Target, a DUF2087 domain-containing protein from Nocardioidaceae: MEDREMLKRFFSPEGRLLQMPTRHLKRRAVLDHVAQRFEPGLTYAESEVDAVLKGIHDDHAALRRYLVDEGFLTREDNVYWRSGGTVEV

Starting design, a 75-residue minibinder: QSLRVFMPILHPRGSERQKREVKRRYHAMIDDFMAAGGGDPALAQALRDAVEREAPPEEILEALERFLRAFLRAQ

Here is the predicted structure of the unmutated complex.
């Protein structure tokens, strides 16, 4: 089932994250949505990741940490890349 | 009815160890779906082949989607 209705609760019409879910499954759905801003085959400097995330959430450092901790991004030597995502069919 | 699967992405910048782990996770996932029944053997093999040759992430994700869609239709 698509979590689209649940996601509307957490994002503004402009696409900013209003609040991070405290429940793990909801939080992963939010993070998965955010991760779509990053192309699977590219690499990003930390400043590039932060530029994207600052457009989404005031606490962009926390958002970046969650994306890494939950497996959506990988960081090595200050280089980030998209390392996970959900496929829905 | 829908099916959602979280999978790692095999990225060119990943270490050899990270790439081996990604490959292992893909094969394990494919094995699980095939054991449950309804997986398409040709699509499973296509996905395994794409992962083993380290195809571009977009190609692997398309193969994954096709595999999962066929599995879902067989349910």
């Amino acid at each position: 089932m698509e979590d689209r209705e649940m996601l509307k609760r957490f994002f503004s019409p402009e696409g900013r994250l209003l609040q991070m879910p405290t429940r793990h499954l909801k939080r992963r759905a939010v993070l998965d949505h955010v991760a779509q801003r990053f192309e699977p085959g590219l690499t990003y400097a930390e400043s590039e990741v932060d530029a994207v995330l600052k457009g989404i959430h005031d606490d962009h450092a926390a958002l970046r940490r969650y994306l890494v901790d939950e497996g959506f991004l990988t960081r090595e030597d200050n280089v980030y890349w998209r390392s996970g995502g959900t496929v829905e069919v | 009815q829908s099916l959602r699967v979280f999978m790692p992405i095999l990225h060119p910048r990943g270490s050899e160890r990270q790439k081996r782990e990604v490959k292992r996770r893909y094969h394990a996932m494919i094995d699980d779906f095939m054991a449950a029944g309804g997986g398409d053997p040709a699509l499973a093999q296509a996905l395994r082949d794409a992962v083993e040759r380290e195809a571009p992430p977009e190609e692997i994700l398309e193969a994954l989607e096709r595999f999962l869609r066929a599995f879902l239709r067989a349910q």

The site centers on the target's C-terminal strand, G84 to V89, and extends to W81, the P40 to T43 loop and nearby helices. The binder pairs its own strand with that edge, follows it with a loop, and rests its third helix against target V87 and V89. All structures and binding outcomes here are computational estimates, not measurements.

What does L3F/F6H/I9Y do in the first round? Computed binding goes down sharply. The model finds no reliable arrangement for the complex, so no single replacement can be blamed. Binder I9 originally nestles among target P40, R82, S83 and G84, where tyrosine may be too bulky.

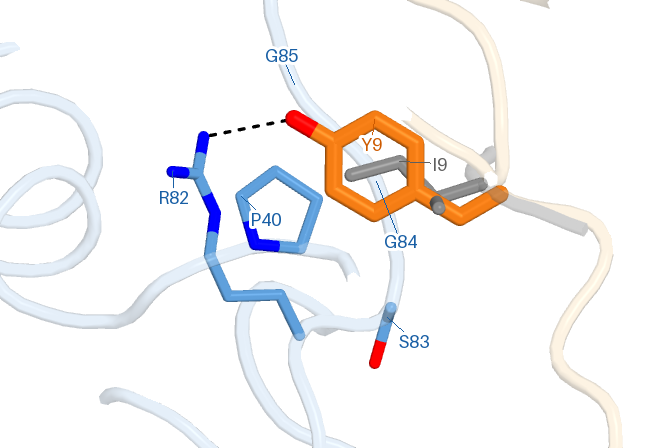
I9Y near target P40 and R82 to G85, with the old side chain gray, the new one orange and target residues blue. In every panel, a dashed line is a polar contact in that particular model; only those that persist from model to model count as bonds in the text.

How does E65S/L68Y fare? The pair is computed to be unfavorable. Both binder positions still touch target V89, but Y68 lacks leucine's contact with target V87, and binder L64 loses that valine too. The larger ring may disturb how the helix sits.

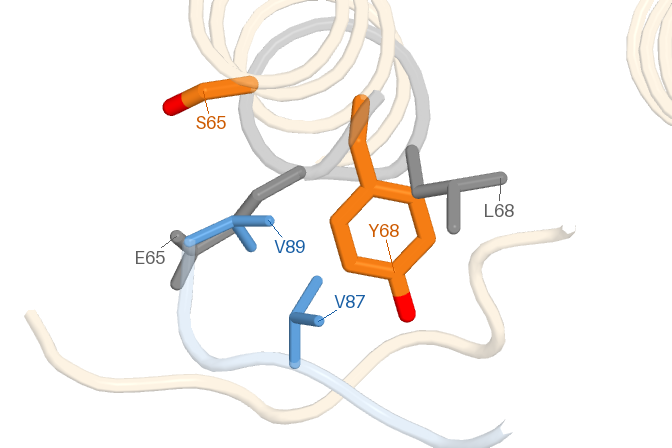
E65S/L68Y beside target V87 and V89.

What happens with R4N/H11R/L64A? This design is far less likely to bind, by the model, and has no dependable pose. The replacements remove an arginine paired with target D3 and E88, a histidine hydrogen-bonded to the backbone of target L42, and a leucine against target V87. Any of these could matter.

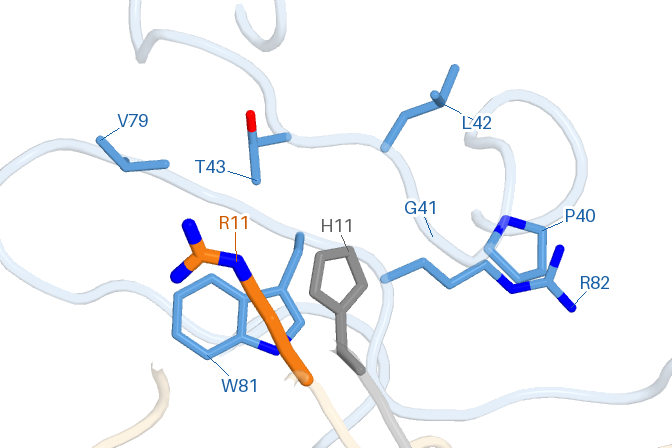
H11R by target P40 to T43 and W81.

What comes of F6E/E65K? Computed binding goes up, and this becomes the working design. Binder position 6 trades packing on target F72, G84 and G85 for a salt bridge with target R28. K65 reaches target V87 as well as V89, and binder R4 gains a salt bridge with target D32. Matching charges plausibly helps, though neither replacement is tested alone.

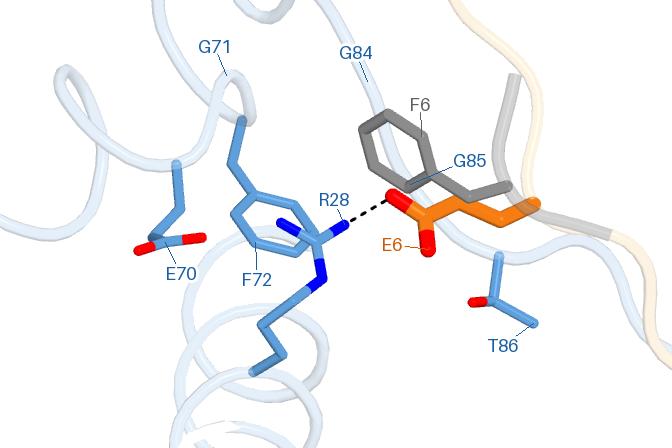
F6E near target R28, F72, G84 and G85.

Where does H11F/R13H lead? It is computed to be strongly unfavorable. Binder F11 still lies against target W81, but its ring cannot donate histidine's hydrogen bond to the target L42 backbone. The shorter H13 leaves W81 and only grazes target T43. Both losses probably loosen the loop.

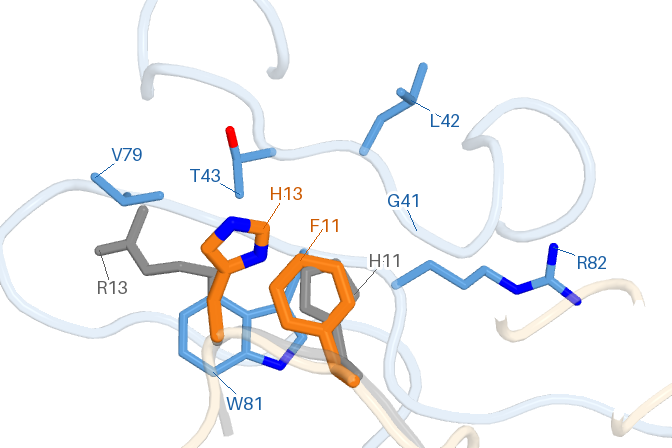
H11F/R13H near target L42, T43 and W81.

And L3M/H11W? Computed binding falls steeply. Binder M3 keeps the backbone pairing with target V89, but W11 merely brushes target W81 and makes no bond to target L42. Binder I9 also loses its backbone bond to target S83, suggesting that tryptophan displaces the loop.

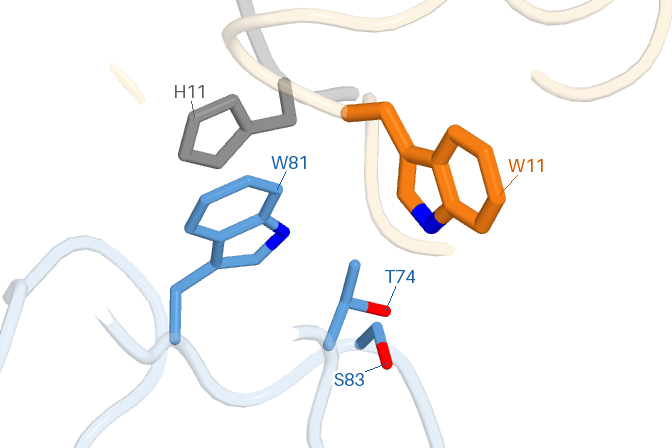
H11W near target T74, W81 and S83, with the old binder overlaid on the new pose.

How does the model judge S2N/L3W/L61I? The design is less likely to bind, by its estimate. Binder N2 preserves a hydrogen bond to target E88, W3 adds packing on target V89, and I61 switches from target V87 to P40. These contacts offer no clear explanation.

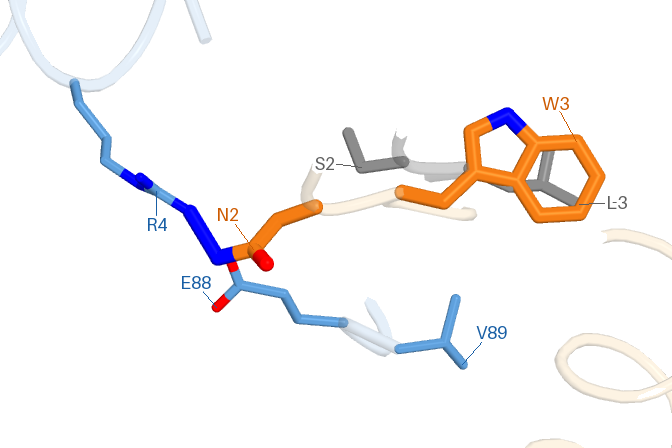
S2N/L3W near target R4, E88 and V89.

What is the effect of R4M/H11E? A large drop in computed binding follows. Binder M4 lies along target T86 to E88 but, being neutral, cannot keep the salt bridges with target D32 and E88. E11 loses the bond to target L42, and the bridge from binder E6 to target R28 also disappears. Greasy packing seems a poor substitute for these polar links.

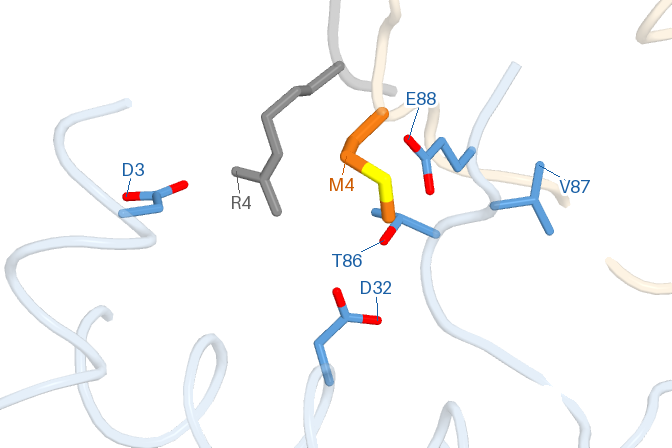
R4M among target D3, D32 and T86 to E88.

How about L3R/I9E/L61D? This round is computed to be highly unfavorable, with no trustworthy placement of the binder. Charges replace hydrophobic binder residues that lay by target V89, P40 and V87. The cost of burying charge may contribute, but the individual effects are unknown.

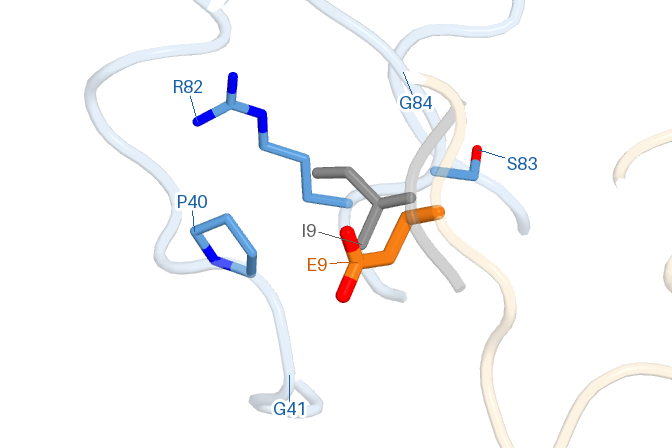
I9E near target P40, G41 and R82 to G84.

What does I9Q/P57L/L64M bring? By the model, binding becomes much less likely. Binder Q9 loses the backbone bond to target S83 and the contact with G84, L57 leaves target G41, and M64 drifts off target V87. Binder H11 also loses its bond to target L42, so the loop and helix both appear less well seated.

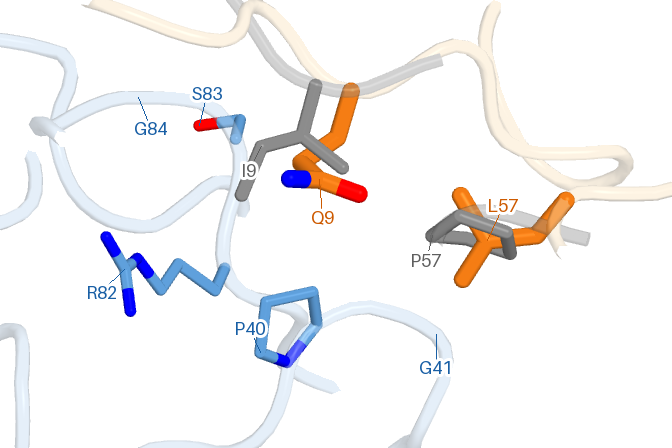
I9Q/P57L by target P40, G41 and R82 to G84.

What follows from H11A/P57R? Computed binding plunges, and the binder's position becomes uncertain. Alanine lacks histidine's ring and side-chain hydrogen bonding, while arginine puts a long, charged chain where compact proline met target P40 and G41. Either could unsettle the fit against this target loop.

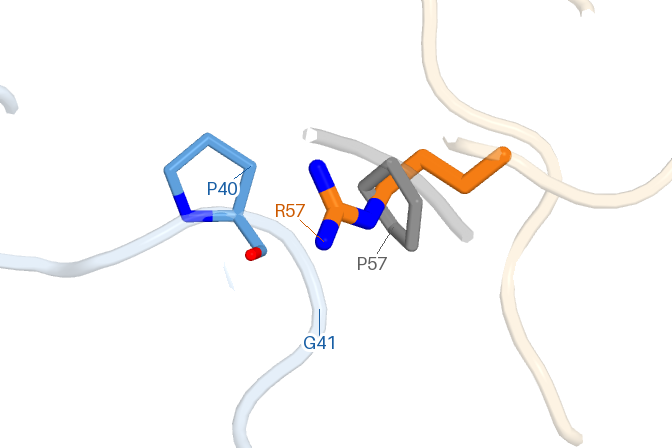
P57R beside target P40 and G41.

How does L3M/L72S turn out? It is computed to be very unfavorable. Binder M3 retains its backbone bond to target V89, and S72 gives up only a glancing contact with that valine. So small a contact change does not explain the result, although losing L72 could weaken the binder's own packing.

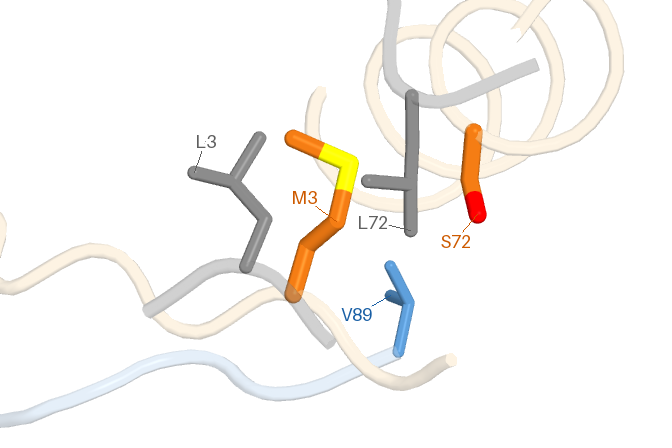
L3M/L72S around target V89.

What does the model make of E6Y/I9L? Computed binding goes down. Binder L9 keeps isoleucine's contacts, whereas Y6 exchanges the salt bridge with target R28 for packing on target F72, G84 and G85. That resembles the starting phenylalanine and points to the lost charge pair as the likelier cause.

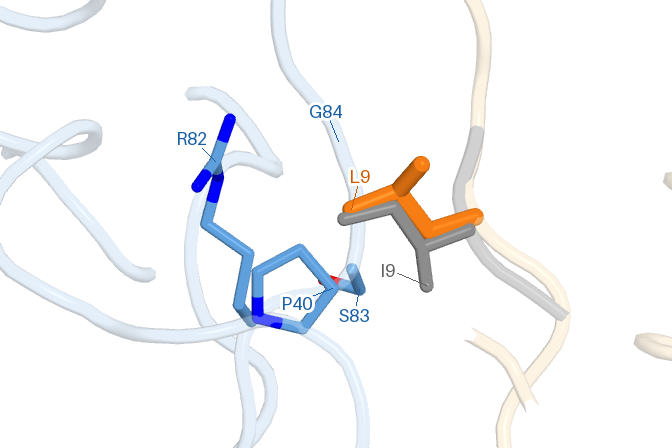
I9L against target P40 and R82 to G84.

What results from G14M/M29L/L61E? The combination is computed to be favorable and is carried forward as the working design. Binder M14 packs against target W81, which glycine scarcely reached. Binder H11 adds a backbone contact by hydrogen-bonding to target G41, and binder Q18 regains its starting hydrogen bond to target E76. E61 still touches target V87, and L29 has no lasting contact with the target. A better-seated loop is a plausible reason, though credit cannot be divided.

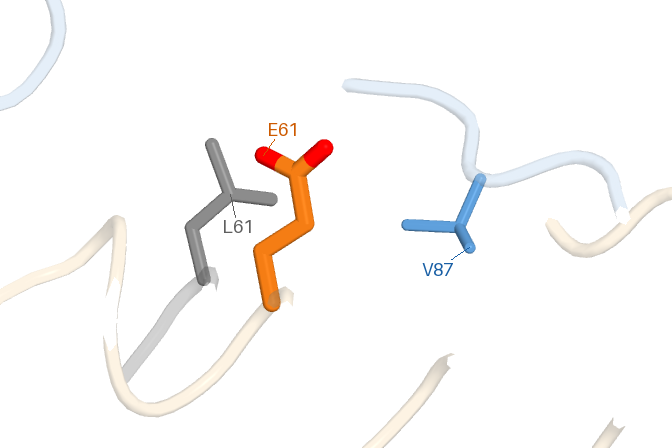
L61E beside target V87.

What about E6W/M14V? The design is much less likely to bind, by the model. Binder W6 packs on target G71, F72, G84 and G85 but forfeits the bridge to target R28, and the shorter V14 hardly reaches target W81. Links to target D32, G41 and E76 vanish too. The replacements appear to undo both earlier gains.

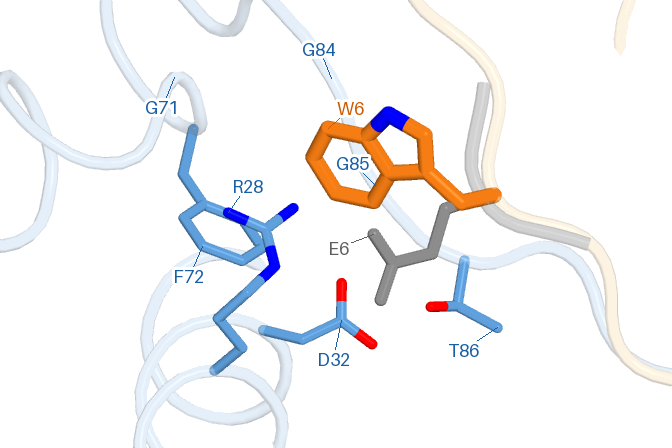
E6W near target R28, G71, F72, G84 and G85.

What happens under R4W/R13N/K65L? Computed binding declines. Binder W4 lies against target E88 without arginine's salt bridges to target D3 and D32. N13 keeps target W81 but loses T43, and L65 keeps target V87 but loses V89. Lost charge and shorter reach may both contribute.

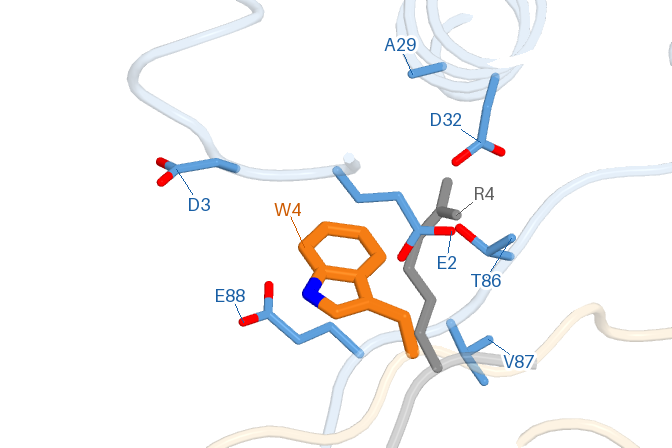
R4W near target D3, D32 and T86 to E88.

The best design overall carries F6E/G14M/M29L/L61E/E65K. It is far more likely to bind than the start, by the model, and its interface is predicted with confidence.

Final design: QSLRVEMPILHPRMSERQKREVKRRYHALIDDFMAAGGGDPALAQALRDAVEREAPPEEIEEALKRFLRAFLRAQ

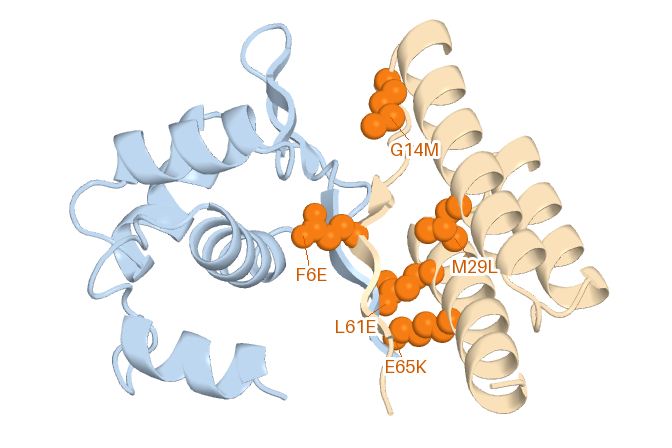
The final complex, with the target pale blue, the binder pale orange and side chains that differ from the start as orange spheres.

So what does this target want from a binder? The predictions favor a strand whose positions 3, 5 and 7 pair through the backbone with target V89, V87 and G85. That strand does best with complementary charges: arginine at 4 for target D3 and D32, and glutamate at 6 for target R28.

In the binder's loop, they favor a medium-sized aliphatic residue at 9, between target P40 and S83, and histidine at 11, bonding to the backbone of target G41 and L42. Long side chains at 13 and 14 cover target W81, and Q18 reaches target E76. On the third helix, P57 meets target P40, while leucines at 64, 68 and 72 line target V87 and V89 alongside the long chains of E61, K65 and R69.

The predictions argue against aromatic rings at 6, neutral residues at 4, polar or bulky residues at 9, and any of the tested substitutes for H11. Every round combines replacements, so these preferences are inferred from recurring patterns rather than isolated effects.